Designing a helical minibinder against an actinomycete ester cyclase

The site on this ester cyclase from Actinomycetes posed a problem of mixed chemistry. Helix, strand and loop residues together presented hydrocarbon, hydroxyl and charged groups, and a 79-residue binder had to cover the greasy ones without cutting off the polar ones from hydrogen-bonding partners. All structures and binding outcomes here came from a prediction model, and none was measured experimentally.

Target sequence: MRGHDLATVMTCYNGLWRPGGTARAADVIHPDFVRHGSSGELRGVDAFVRYVEHYRAAFPDLAFAVADWLAARDRLTVRYSFTGTHRRPFMGLPASGRPVTADGVAIYRVAEGRLVEIWDYLDLYGLERRLAAPPHSINPALAAQ

Starting binder: GFDKKKAKKTLDELEREADKLEKDPKASLEALKNEYQLVKMKLKGLKEDDEADEEIIKEVEKLKKKLEKMIEKKKAEDA

The predicted pose of the binder on its target:
């Protein structure tokens, strides 16, 4: 697979995360799809749709932005950022109402023009800490002046 | 070999998304940067393909420059 095909897959993948985007999940996600993550594996289009909708429920304005990437054959490695506003309970934490950013790295494998496998390592520890942090904190450098 | 129809279809999809972002007053800087990275990814694949159509490459480079301008404009608006 050439690099221009990977750009198309990433464009379509990002679209899944927009409101209503999962309606076309079968066009983007291969029937044999597997996602590997720190919490284990999930398999198939329906499981992935539920995964996306879980995140979208907590962060209705969520977005992924590609920061850097490396492509070879049928694989794409992406360093990305996740942004969103925490509107509903997530990871056992009540809604904070605050915008958050978290970073991640994923490897995408493409087959037949669709995403067939992901290894996705969002920094869940960093995300959880930001979601649990107090709404305001005094900048220690400014306080010490 | 190089498939002109597939390459053109992918370019049209990238151009449509860039146009949507340009017309959307709520488009974020992050959305613009994401599209910019996808266009750079497309361009790299085309330049590595010995049979790639030079006209398509020029159109993708034009789109890349358009997105650079959109990003700079958004940075100024957000400042």

Each candidate was made from the working design, the best so far, and compared with it. Mutations always refer to the binder.

The first candidate carried L38M in helix 2. The starting binder could not be placed reliably on the target, so L38 had no known partners. With methionine in place, the binder appeared to match the working design in predicted binding. Its placement stayed uncertain, and the swap was not kept.

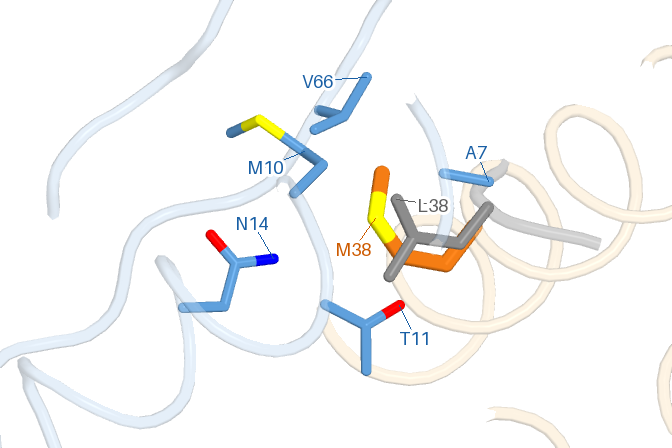
L38M near target A7, M10, T11, N14 and V66, with the old side chain gray, the new one orange and target residues blue. The close-ups each come from a single predicted structure, whose polar contacts are dashed; the discussion ignores those that don't recur across predictions.

L14K replaced a helix 1 leucine, likewise without assignable contacts. The predicted effect on binding was unfavorable. No dependable pose emerged, though a charge may have been a poor substitute for a leucine that helped the helices pack.

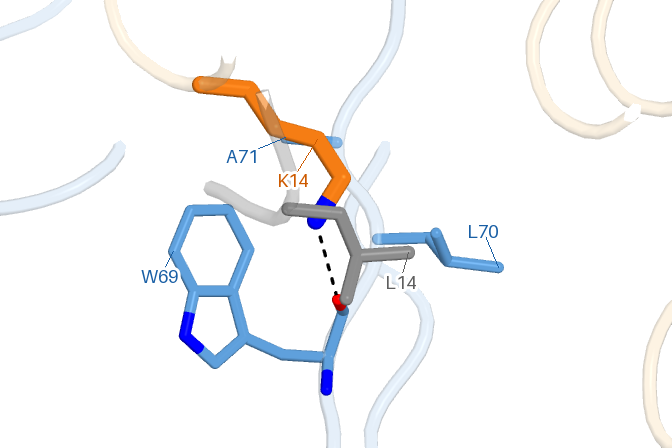
L14K near target W69, L70 and A71, with the old binder laid onto the new pose.

N34V removed an amide from helix 2, its partners still unknown. The complex was predicted to form less readily. The pose remained unresolved, so the loss of hydrogen-bonding ability was only a possible cause.

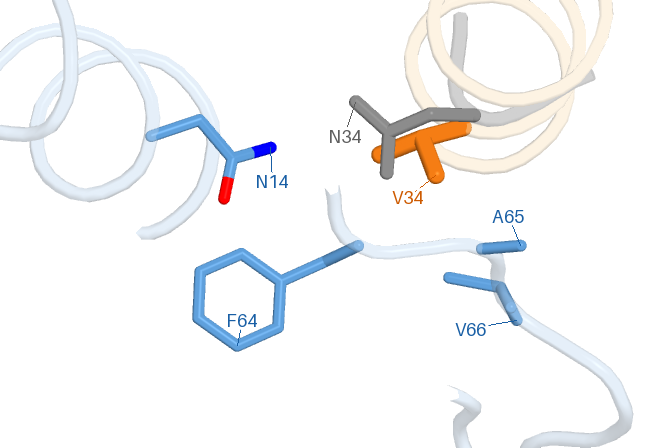
N34V with target N14, F64, A65 and V66.

E30D shortened a helix 2 acid that also had no defined contacts. Modelled engagement of the target persisted about unchanged, as did the uncertain placement. The charge was the same either way, and glutamate stayed.

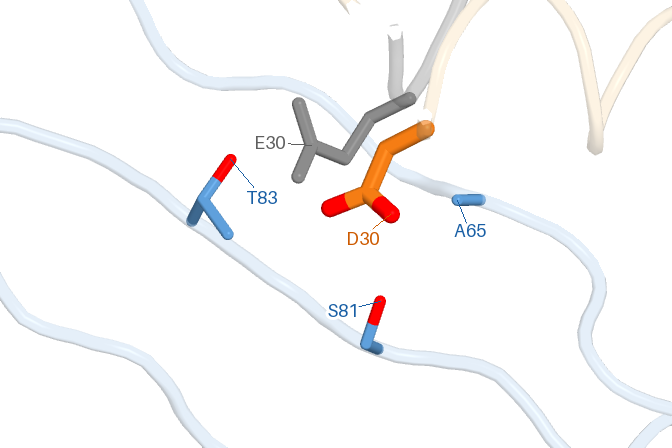
E30D with target A65, S81 and T83.

K9A trimmed a helix 1 lysine with no established partner. Given this mutation, the model expected improved binding, and the candidate became the working design. The binder now had a defined pose, yet A9 made no consistent contact with the target. Any benefit was presumably indirect, perhaps through alanine's preference for helices.

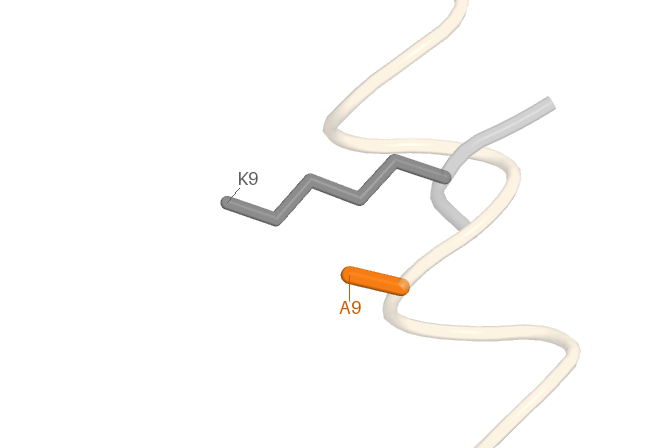
K9A, with no target residue close enough to be drawn.

The next candidate combined F2E, E17R, N34T and M41F. Binder F2, in a loop, had rested on target H4, and E17 had packed and formed a salt bridge with target R18. N34 had hydrogen-bonded to target N14 and the V66 backbone while touching A65, and M41 had nestled against target A7, M10, W69 and L76. With these mutations in place, the binder was predicted to underperform the working design by a wide margin, and its pose became unreliable. Charge reversal, disrupted hydrogen bonds or a rigid ring in place of flexible methionine could each have contributed.

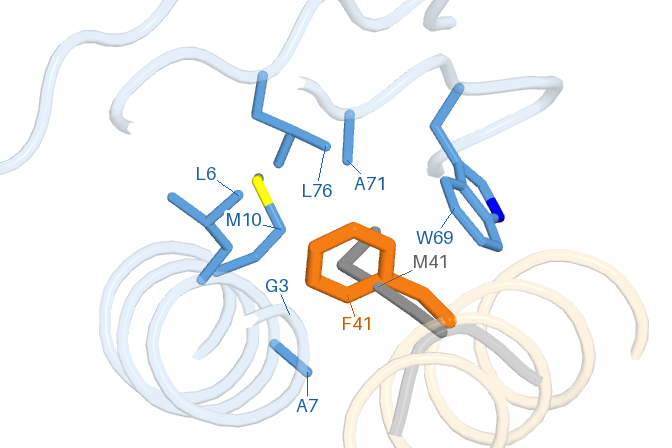
M41F with target G3, L6, A7, M10, W69, A71 and L76, the variant laid onto the earlier design's pose.

T10Q changed a helix 1 threonine that packed against target T8 and hydrogen-bonded to it. The computed effect on binding was unfavorable. The binder again lost its defined placement, perhaps because a long, flexible amide held that contact less well.

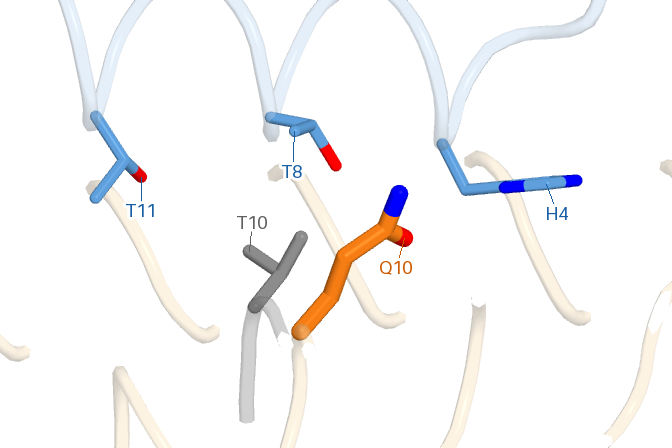
T10Q with target H4, T8 and T11.

T10H replaced the same partner of target T8 with histidine. The complex was predicted to form more readily, and H10 was carried forward. Its ring lay against target A7, T8 and T11 and hydrogen-bonded to both threonines. That wider reach plausibly outweighed packing lost elsewhere, between binder E17, L38 and K42 and target R18, N14 and A7, respectively.

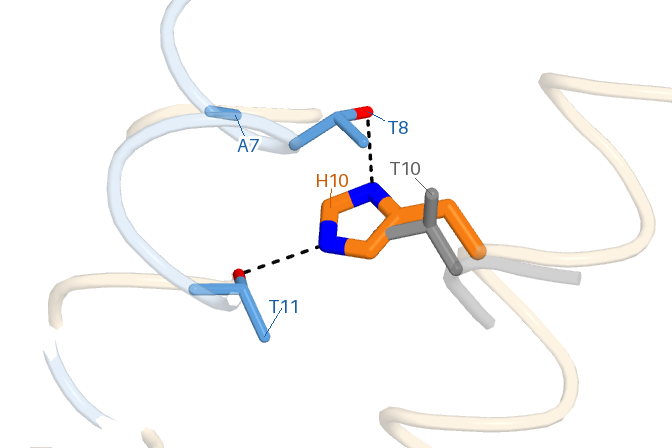
T10H with target A7, T8 and T11.

L14D put an acid where leucine had only grazed target T11. Modelled engagement waned sharply. D14 also just brushed T11, but binder H10 lost its hydrogen bonds and its contact with target A7. New contacts from binder N34, L38 and D49 to the target's F64 backbone, N14 and H4 did not compensate. As with lysine, a charge here may have disturbed the helix packing that positioned other residues.

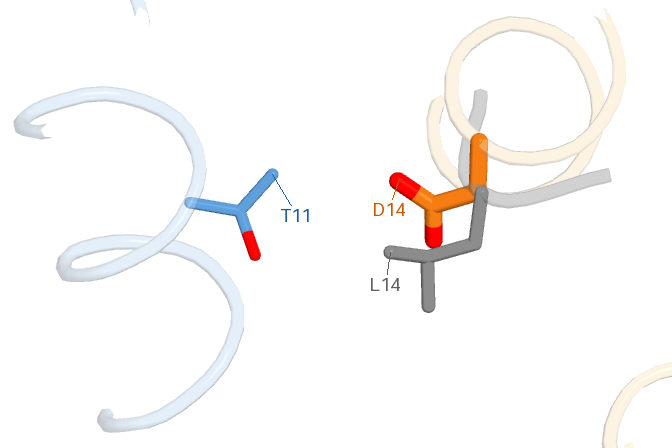
L14D with target T11.

E30A removed the glutamate that lay against target A65. The model expected improved binding, and A30 joined the working design. Alanine hardly reached A65, so added contact did not explain the gain. More likely an acid, whether glutamate or aspartate, was poorly suited to sit beside a target methyl group.

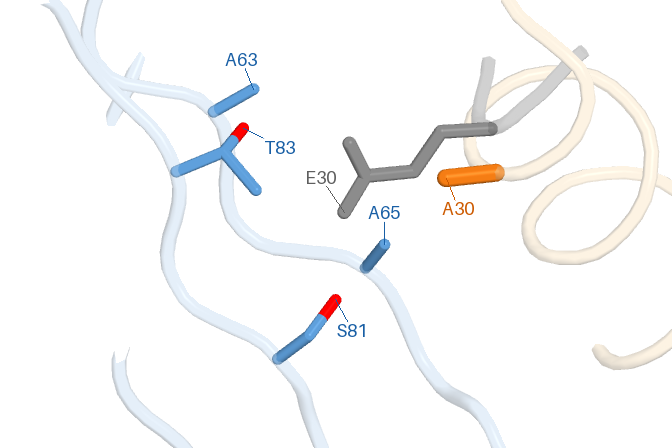
E30A with target A63, A65, S81 and T83.

E17R, now alone, reversed the charge of the helix 1 residue paired with target R18. With it in place, the binder appeared to underperform the working design in predicted binding. R17 packed on target T11 and hydrogen-bonded to its backbone, while binder N34 lost contact with target N14 and A65. Trading a salt bridge for neighboring positive charges was the probable cost.

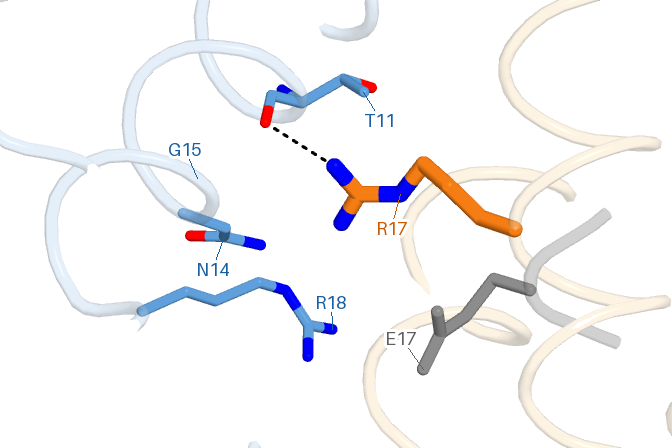
E17R with target T11, N14, G15 and R18.

G1E altered the binder's N-terminal residue, which lay just within reach of target R2. The predicted effect on binding was essentially null, and glycine stayed. E1 came no closer to a real contact, perhaps because a mobile chain end could not hold an ion pair.

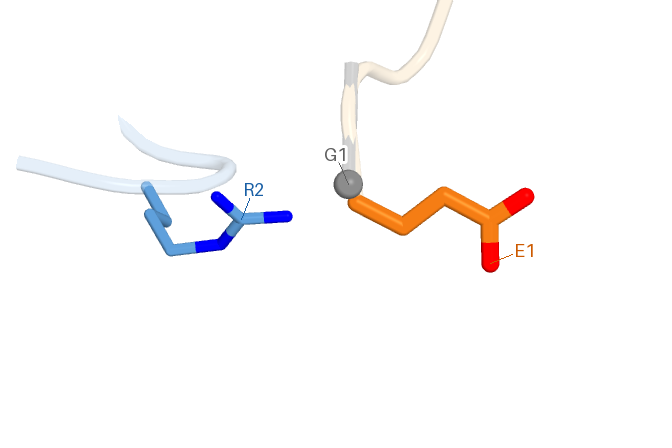
G1E with target R2.

Another candidate combined L14E, Q37N, L38F and L46R. Binder L14 had skimmed target T11. In helix 2, Q37 had packed on target V66, A67 and W69, with hydrogen bonds to W69 and the A67 backbone. L38 had covered target M10 and T11, and L46 had leaned on target H4. The complex was predicted to form far less readily, and no trustworthy pose remained. Another charge at position 14 fitted the earlier losses, but no mutation could be singled out.

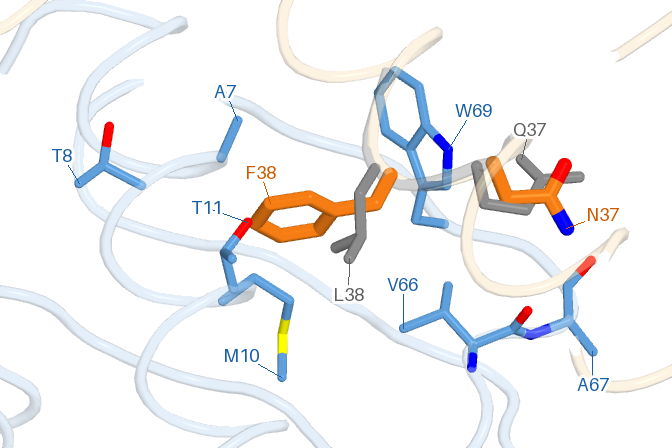
L38F and Q37N with target A7, T8, M10, T11, V66, A67 and W69, the variant laid onto the earlier design's pose.

H10T reverted the histidine that spanned target A7, T8 and T11. Modelled engagement waned. Threonine still touched T8 and T11 but hydrogen-bonded only to T8. Binder E13 and L14 gained packing on target T11, and E17 on target R18, apparently too little to replace the ring's reach.

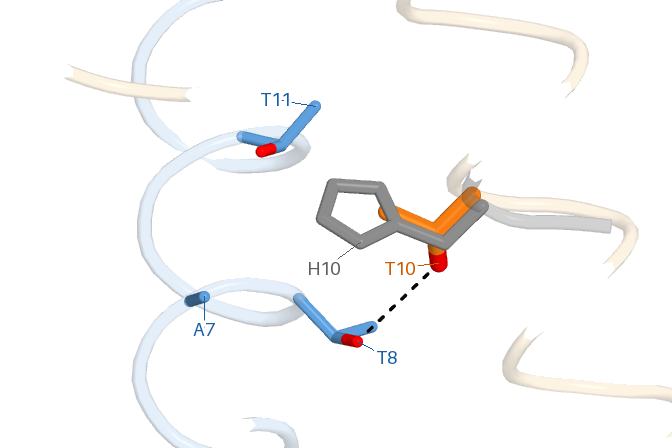
H10T with target A7, T8 and T11.

K40Y replaced a helix 2 lysine in marginal contact with target W69. The model expected roughly unaltered binding, and lysine was retained. Tyrosine did pack against W69, so an added aromatic contact was evidently not enough.

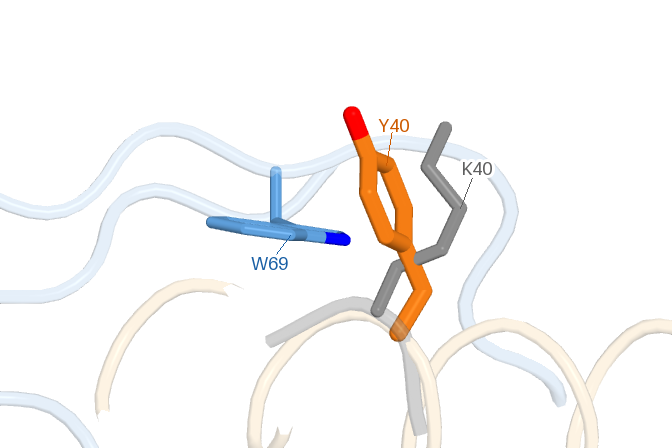
K40Y with target W69.

E17Q, N34G, Q37N and E51K came together. Binder E17 and the loop residue E51 had formed salt bridges with target R18 and R2, respectively. N34 had gripped target N14, A65 and V66, and Q37 had held target V66, A67 and W69. With this set in place, the binder was predicted to fall far behind the working design. Q17 merely packed on R18, K51 had no lasting contact, and G34 scarcely met A65 and V66. N37 hydrogen-bonded to the V66 and A67 backbone and still packed on V66 and W69, but lost its hydrogen bonding to W69. The combined polar losses probably outweighed a new hydrogen bond from binder D49 to target H4.

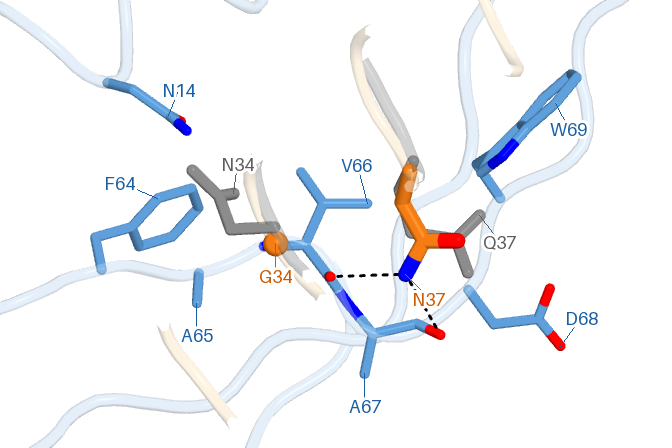
Q37N and N34G with target N14, F64, A65, V66, A67, D68 and W69.

Q37W replaced the glutamine that hydrogen-bonded to target A67 and W69 and packed on both and on V66. The computed effect on binding was unfavorable. Tryptophan packed on target M10, V66, W69 and L76 without those hydrogen bonds. Binder D49 gained a bond to target H4, but N34 lost its hold on target A65 and V66. The strand seemed to need a polar partner more than added bulk.

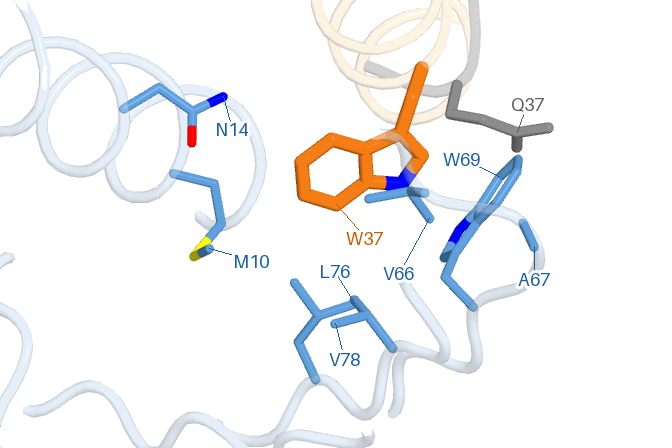
Q37W with target M10, N14, V66, A67, W69, L76 and V78.

A further candidate combined H10T, A30L, K33R and K42F. Binder H10 had spanned target A7, T8 and T11, whereas three helix 2 residues had made only glancing contact: A30 with target A65, K33 with V66, and K42 with H4 and A7. The complex was predicted to form more readily, and all four mutations were kept. L30 packed on target A65 and T83, and F42 on target H4 and A7. R33 stayed peripheral, and T10 held only target T8. Binder L14, E17 and L38 also gained packing on target T11, R18 and N14, respectively. Because H10T alone had been unfavorable, the benefit probably involved the helix 2 changes, although none was isolated.

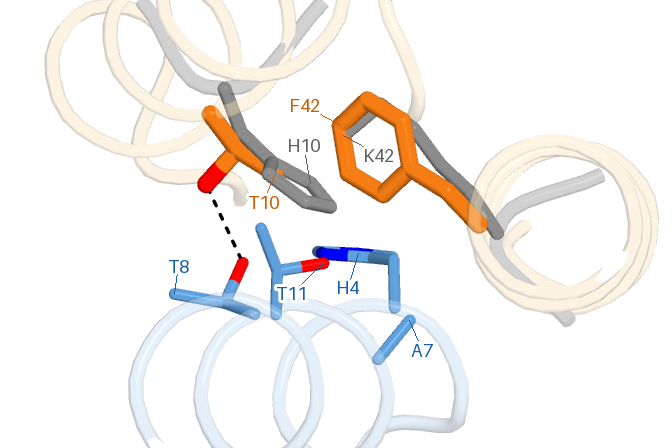
H10T and K42F with target H4, A7, T8 and T11.

That candidate was the best overall, with a confidently modelled interface and far better predicted binding than the start. It differed from the start by K9A, E30L, K33R and K42F.

Final binder: GFDKKKAKATLDELEREADKLEKDPKASLLALRNEYQLVKMFLKGLKEDDEADEEIIKEVEKLKKKLEKMIEKKKAEDA

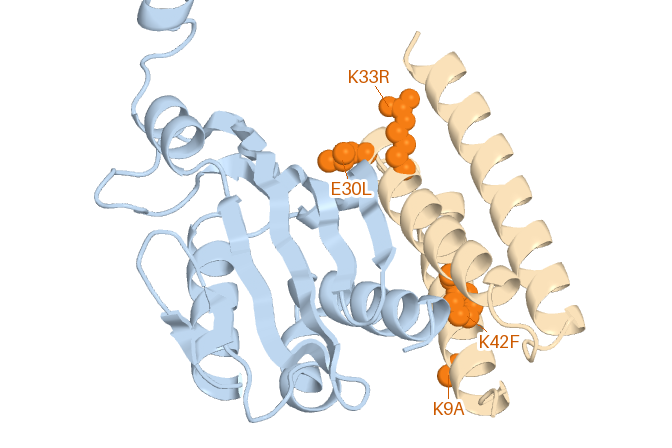
The final complex, with the target pale blue, the binder pale orange and side chains that differ from the start as orange spheres.

Overall, the predictions favored a binder whose helix 2 combined nonpolar packing with well-placed amides. Binder L38 and M41 covered the target patch around A7, M10, T11, W69 and L76, while F2, F42 and L46 gathered around target H4. Binder N34 and Q37 supplied hydrogen bonds to target N14, the V66 backbone and W69. At the edges, binder E17, E13, D49 and E51 met target arginines R18, R24 and R2, and binder K6 met target D5, although of these only E17 was tested alone.

The predictions also favored alanine at binder position 9, leucine at 14 and an uncharged side chain at 30. Position 10 needed a hydrogen-bonding partner for target T8, with histidine ahead of threonine in direct comparisons. They disfavored a charge at 14, a positive residue at 17 facing target R18, glutamine at 10, and hydrophobic replacements for the amides at 34 and 37.